# Mutating a nanobody against a PLAT domain-containing protein

The target sequence, from an alphaproteobacterial PLAT domain-containing protein: MPKLTSARITFQTGDDDKRKESSLDIAVRDKSDQLVARAVDSYGLFDNNTVNGPFDLEILDPVDISRVKMGGSLVLSWTPWAGGIGNTDEWHFSLALDLAFADGEHVAIQEDGLRLTAGQPTLTFGL

The starting binder, a nanobody: QVQLQESGGGLVQAGGSLRLSCAASGNSDDFLIMGWYRQAPGKEREFVAAILESGITFYADSVKGRFTISRDNAKNTVYLQMNSLKPEDTAVYYCASINSGYWGQGTQVTVSS

Co-folded model of the target and the binder:
């Protein structure tokens, strides 16, 4: 069975930027909810109307494609910058995740029109 | 050395179409995300479209449904098919390696009413 060889994510920022002080926790999980790949980083500023990436996720468990296709998930969380004011930080974006496997197969998702906020700091997507 | 060369710009009537091309040369790692930006006189440069090595695409809202970005990895060339052109699309269009920050010299697109 072909094993996972890379996991990469790219972001398109819309009309509300990601501040350099905020950080992302990007996790890929298999159908049994086990961690497969992850990155935690600030990545700096994503300005309005920019495309940033691709960013590599660290492969923690190079599972075969059957473990992620039709049951795996992408869990994207952020820690927004909290500047001492009631937290209104938001990031408006689209993303593309691309998982590559040893035989040249890919599992990919693209999600548009997303928001992360202090009140809703986590998004989950099916693979 | 990275080089990006745009072509295909010109004058077209509103409602018409143009196809832009961008020939890229350099290391393959410089071309993971390729795209197009545009700048009209007196305005800031704005994002138009991007395409990843995998073929995944992103578009600015103002061009969705009218523009299509594509790439030919064998020729190391990126294309922008622009349909249903409007006078508001008039700008200098720049090819870019988004992940590496390299830019072409630009090609003028003029859409007459």
């Amino acid at each position: 069975m072909p094993k996972l060889t890379s996991a990469r994510i790219t972001f398109q920022t819309g009309d509300d930027d990601k501040r350099k002080e905020s950080s992302l926790d990007i996790a890929v999980r298999d159908k049994s909810d086990q961690l497969v790949a992850r990155a935690v980083d600030s990545y700096g500023l994503f300005d309005n109307n920019t495309v940033n990436g691709p960013f590599d996720l660290e492969i923690l468990d190079p599972v075969d494609i059957s473990r992620v296709k039709m049951g795996g998930s992408l869990v994207l969380s952020w820690t927004p910058w909290a500047g001492g004011i009631g937290n209104t930080d938001e990031w408006h974006f689209s993303l593309a995740l691309d998982l590559a496997f040893a035989d040249g197969e890919h599992v990919a998702i693209q999600e548009d029109g997303l928001r992360l906020t202090a009140g809703q700091p986590t998004l989950t997507f099916g693979l | 050395q990275v080089q990006l060369q745009e072509s295909g710009g010109g004058l077209v009537q509103a409602g018409g179409s143009l196809r832009l091309s961008c020939a890229a040369s350099g290391n393959s790692d410089d071309f993971l995300i390729m795209g197009w930006y545009r700048q009209a006189p007196g305005k800031e440069r704005e994002f138009v479209a991007a395409i990843l090595e995998s073929g995944i695409t992103f578009y600015a809202d103002s061009v969705k449904g009218r523009f299509t970005i594509s790439r030919d990895n064998a020729k190391n060339t990126v294309y922008l098919q622009m349909n249903s052109l409007k006078p508001e699309d008039t700008a200098v269009y720049y090819c870019a390696s988004i992940n590496s920050g390299y830019w072409g010299q630009g090609t003028q697109v003029t859409v007459s009413s």

The site is a stretch of target strands carrying R8, T10, Q12, V51, A96, D98, H106 and Q110, together with loop residues G53 and P54. The binder meets it with its CDR loops and framework residue F47. Numbering runs sequentially along each chain and follows no antibody scheme.

All structures and changes in binding described here are predictions, and none is a measurement. Each step mutates the parent, the best design so far, which is replaced only when a variant improves on it.

1. What does I to W at position 33 do? In CDR1, I33 rests against target V51, G53 and P54. The modelled interaction gets much weaker. No reliable pose emerges, but the large indole ring probably lacks room beside the target loop.

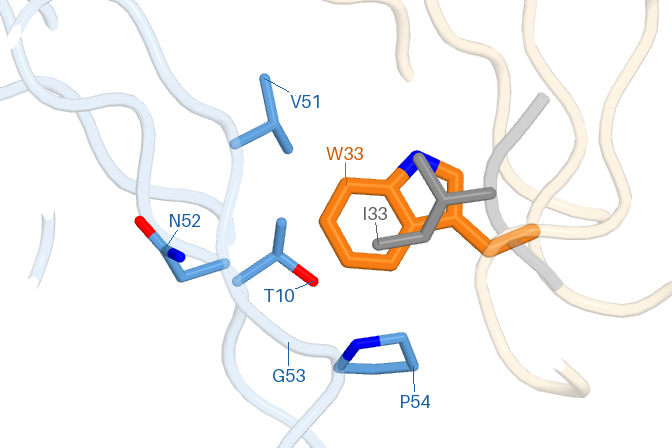
I to W at position 33 near target V51, G53 and P54, with the old side chain gray, the new one orange and target residues blue. The close-ups each come from a single predicted structure, whose polar contacts are dashed; the text goes by what most predictions agree on, which may be fewer bonds.

2. What follows from L to S at position 32 with Y to E at position 59? L32 touches target P54, and Y59 in CDR2 has a backbone hydrogen bond with target Q12. The pair is predicted to be very damaging. The binder's placement becomes uncertain; losing nonpolar contact with the proline may contribute, though either mutation could be responsible.

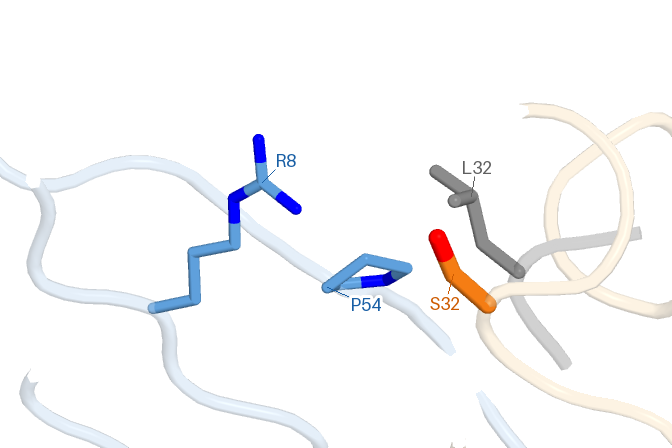
L to S at position 32, with target R8 and P54.

3. How do S to Y at position 54 and F to N at position 58 fare? Within CDR2, S54 grazes target D98, while F58 lies across target T10, Q12, S94, L95 and A96. By the model, this variant is far less likely to bind. Its contacts cannot be assigned, but a small polar asparagine seems a poor substitute for a broad aromatic surface.

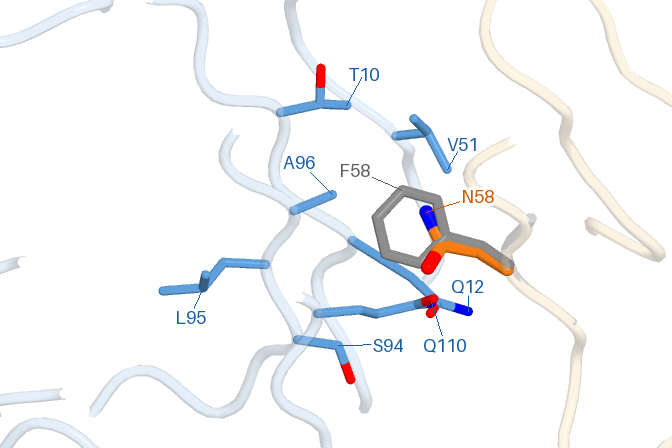
F to N at position 58, laid onto the parent's pose, with target T10, Q12 and A96.

4. What if I to W at position 33 comes with Y to S at position 59? The isoleucine meets target V51, G53 and P54, and the tyrosine has the backbone bond with target Q12. The mutations are predicted to destabilize the complex severely. No dependable pose remains, and since the tryptophan alone suffices for that, little can be learned about the serine.

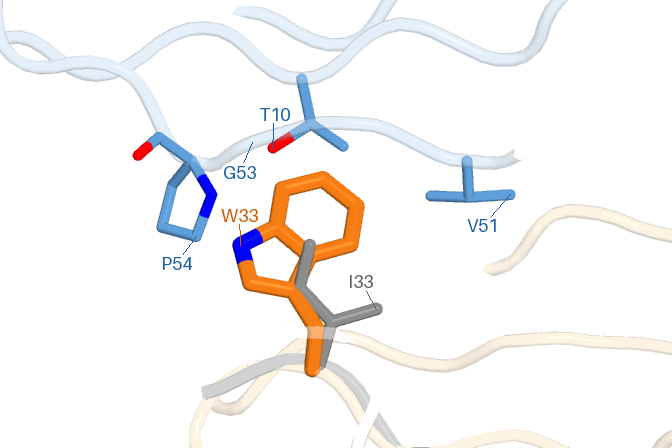
I to W at position 33, laid onto the parent's pose, with target V51, G53 and P54.

5. What about I to Y at position 33 and N to D at position 99? I33 contacts target V51, G53 and P54, and N99 in CDR3 just brushes the latter two. The modelled interaction weakens sharply. The binder has no clear placement, perhaps again because of a bulky ring at 33, although the new charge may also matter.

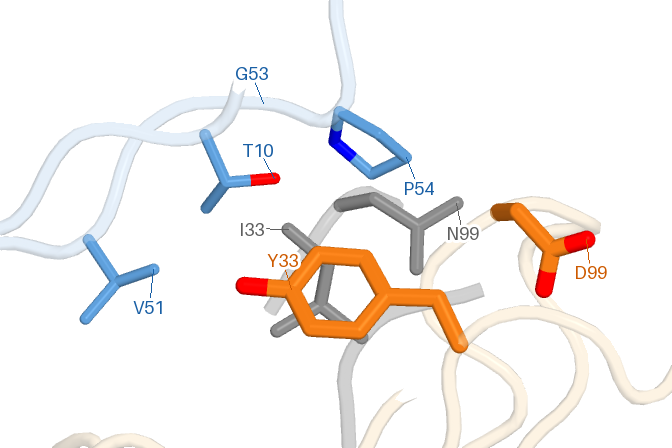
I to Y at position 33 and N to D at position 99, with target V51, G53 and P54.

6. What happens with L to R at position 52 and E to R at position 53? In CDR2, L52 touches target T10, while E53 has no lasting partner. Binding becomes far less likely, by the model. There is no trustworthy pose to inspect, but added positive charge could be unwelcome near target R8.

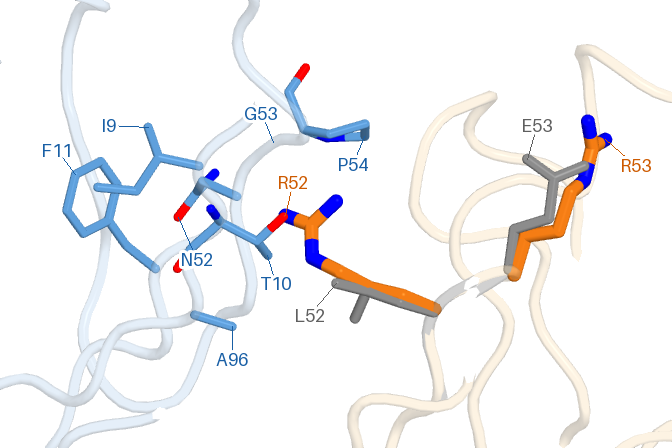
L to R at position 52 and E to R at position 53, laid onto the parent's pose, with target T10, P54 and A96.

7. How does the binder respond to I to M at position 33 and F to Y at position 58? I33 sits by target V51, G53 and P54, and F58 covers the strands around target T10 and A96. The combination is predicted to be highly damaging. With the pose unresolved, methionine's flexibility and the cost of burying tyrosine's hydroxyl are both possible causes.

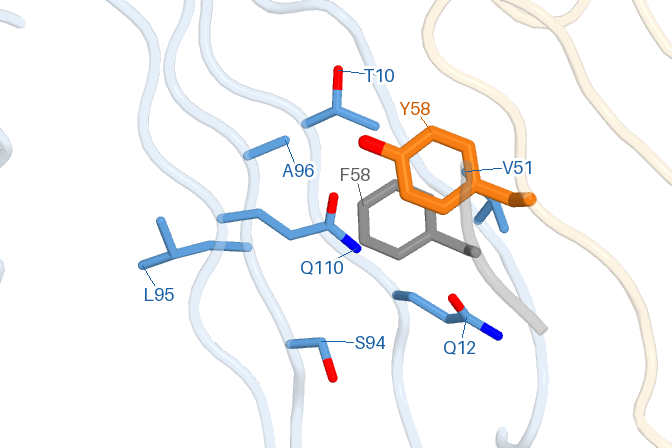
F to Y at position 58, with target T10, Q12 and A96.

8. What comes of I to L at position 33 and L to Y at position 52? I33 touches target V51, G53 and P54, and L52 touches target T10. The modelled interaction gets stronger, and this variant becomes the parent. L33 keeps only P54, while Y52 reaches target P54 and D98. Binder E53 gains a salt bridge to target R8 and binder N99 settles against P54, while binder F58 loses target S94 and L95, and binder I98 loses V51. Tyrosine's longer reach may favor this adjusted fit, but neither mutation is tested alone.

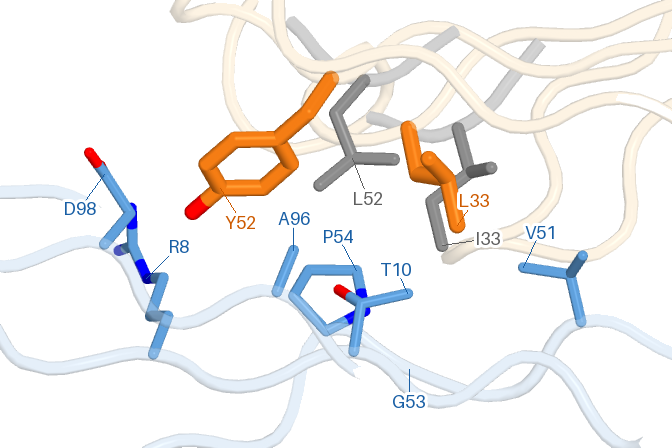
I to L at position 33 and L to Y at position 52, with target R8, T10, P54 and D98.

9. What do F to N at position 31 and E to L at position 53 do? F31 in CDR1 has no regular contact, whereas E53 now pairs with target R8. They are predicted to destabilize the complex greatly. No reliable pose is found, plausibly because leucine cannot keep the salt bridge.

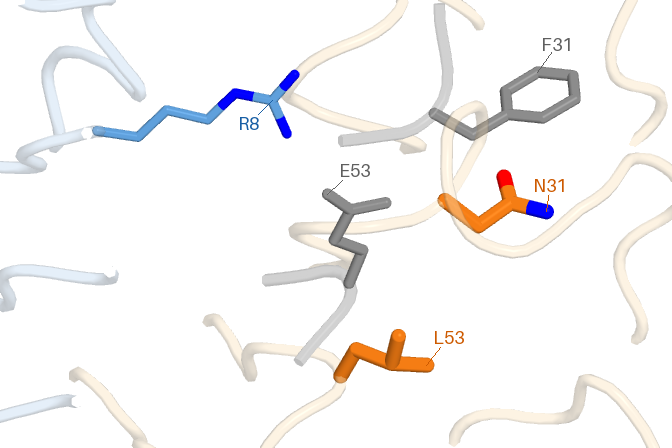
F to N at position 31 and E to L at position 53, with target R8.

10. How do L to D at position 32 and N to Q at position 99 fare? L32 lies against target R8 and P54, and N99 also meets P54. The modelled interaction gets far weaker. The new contacts are unknown, but aspartate may sacrifice more in nonpolar contact than it gains from the nearby arginine; glutamine's share is unclear.

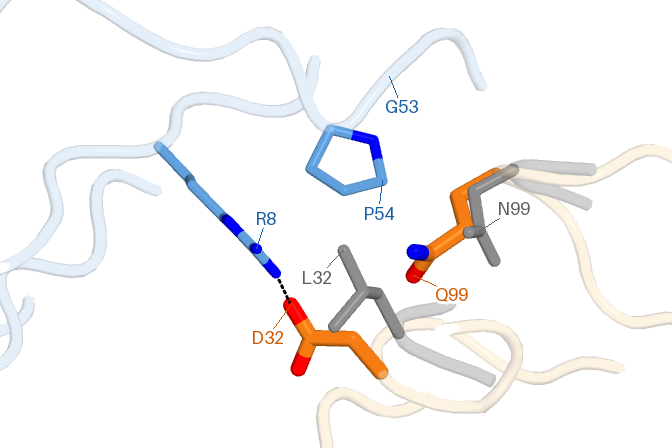
L to D at position 32 and N to Q at position 99, with target R8, G53 and P54.

11. What if F to Y at position 58 accompanies N to F at position 99? F58 covers target T10, Q12 and A96, and N99 touches target P54. The model makes this variant much less likely to bind. It cannot be placed reliably, echoing step 7 and casting suspicion on the hydroxyl, though a ring at 99 could also crowd the loop.

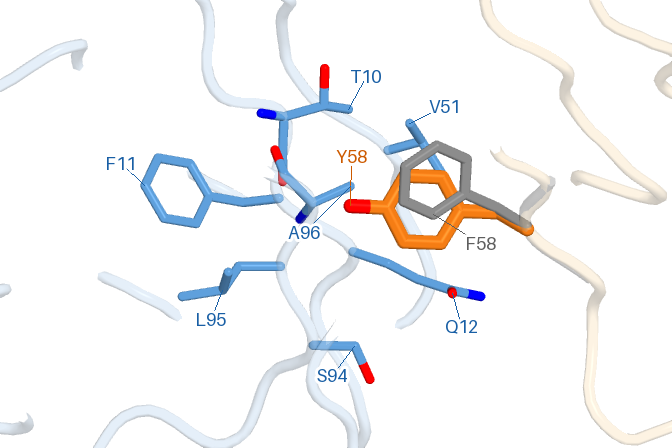
F to Y at position 58, laid onto the parent's pose, with target T10, Q12 and A96.

12. What follows from F to N at position 31 with S to Y at position 54? Neither old residue holds a consistent contact in this parent. The pair is predicted to be advantageous, and both mutations carry forward. Y54 leans on target H106, while N31 remains without a partner. Binder Y52 gains a hydrogen bond to target D98, and binder E53 loses its salt bridge. The contacts suggest that the new ring helps by meeting the histidine, although its effect is not isolated.

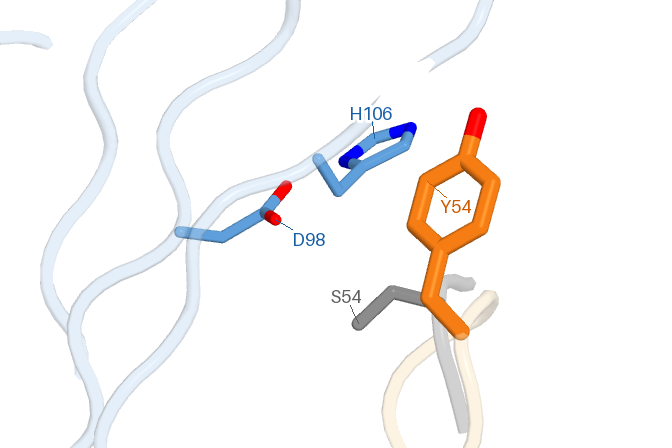
S to Y at position 54, with target D98 and H106.

13. What happens with L to W at position 32 and N to W at position 99? Both old residues touch target P54, and L32 also meets target R8. The change is predicted to be severely damaging. No clear pose results, and two indole rings may be more than the space around the proline can hold.

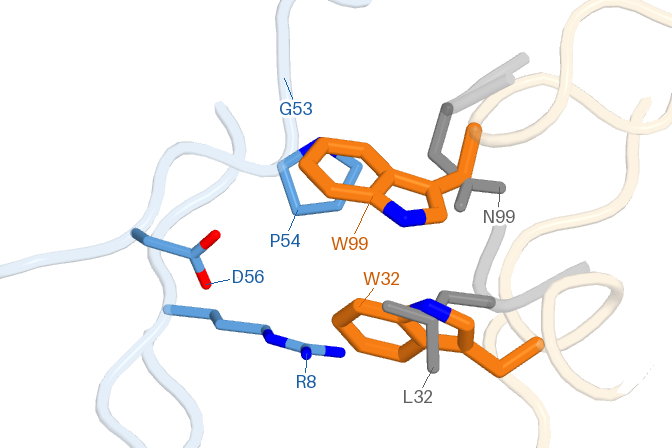
L to W at position 32 and N to W at position 99, with target R8, G53, P54 and D56.

14. What does E to L at position 53 do alone? In this parent, E53 has no persistent target contact. The mutation is predicted to stabilize the complex, giving a new parent. L53 has no persistent contact either, so direct contacts do not explain the gain, though neighboring Y52 now touches target R8. The contrast with step 9 may arise because there is no longer a salt bridge to lose.

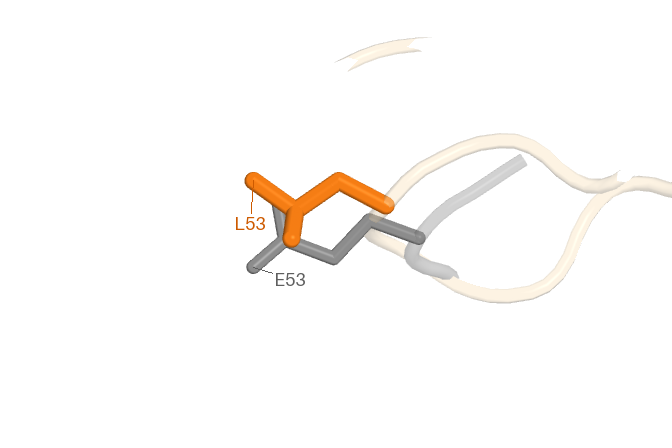
E to L at position 53, with no target residue close enough to draw.

15. How does Y to W at position 52 fare? Y52 lies against target R8, P54 and D98 and hydrogen-bonds to D98. The modelled interaction gets much weaker. W52 touches the same residues but lacks the hydrogen bond, suggesting that tyrosine's hydroxyl matters, though the larger ring may also fit less well.

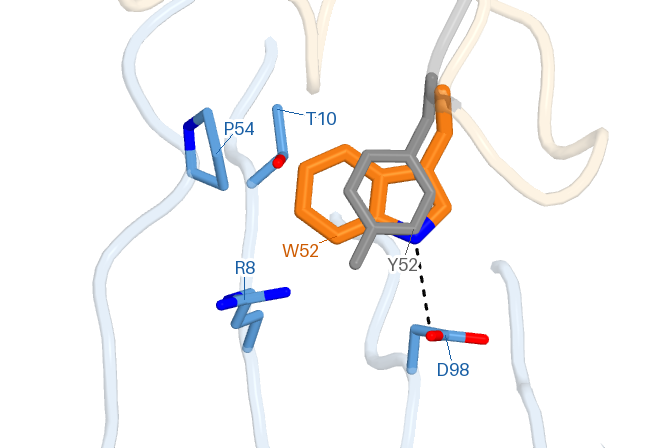
Y to W at position 52, with target R8, T10, P54 and D98.

16. What comes of Y to N at position 54 and I to H at position 56? Y54 meets target H106, and I56 rests on target A96. By the model, binding is far less likely. The pose is uncertain, but either losing the aromatic contact or putting a polar ring against alanine could account for it.

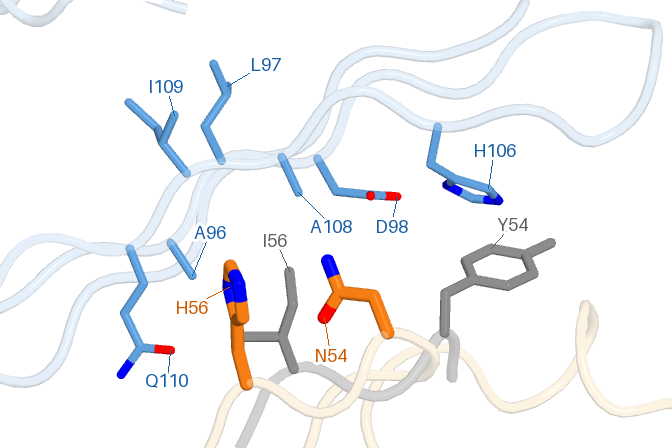
Y to N at position 54 and I to H at position 56, with target A96, D98, H106 and Q110.

The best design overall comes from step 14: QVQLQESGGGLVQAGGSLRLSCAASGNSDDNLLMGWYRQAPGKEREFVAAIYLYGITFYADSVKGRFTISRDNAKNTVYLQMNSLKPEDTAVYYCASINSGYWGQGTQVTVSS

It carries N31, L33, Y52, L53 and Y54. Its modelled interaction is much stronger than that of the starting binder, and its interface is predicted with confidence.

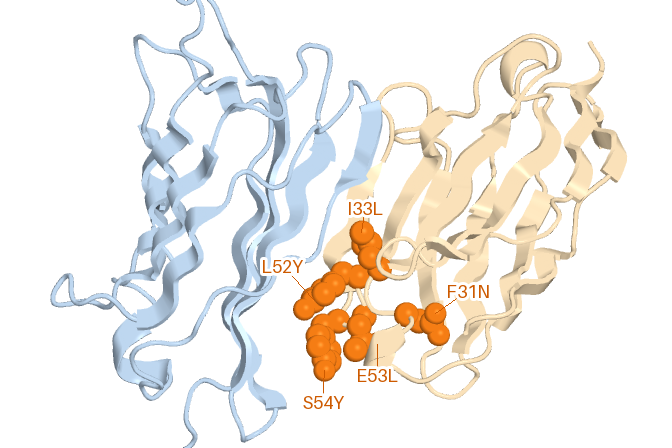
The whole final complex, with the target pale blue, the binder pale orange and side chains that differ from the start as orange spheres.

For this target, the predictions favor an interface carried largely by CDR2. They prefer tyrosine at binder position 52, touching target R8 and P54 and hydrogen-bonding to D98, and tyrosine at 54 against target H106. Nonpolar I56 and F58 cover the strands around target A96, while binder T57 and Y59 make backbone hydrogen bonds with target Q110 and Q12. Medium aliphatic side chains at 32 and 33 suit target P54, and framework F47 covers target V51. Leucine is favored over glutamate at 53 once the salt bridge is absent.

The predictions most clearly disfavor tryptophan at 33 or 52. Paired mutations give less certain warnings against replacing F58 or I56, putting polar residues at 32, crowding the target loop with rings at 32, 33 or 99, and placing arginines at 52 and 53.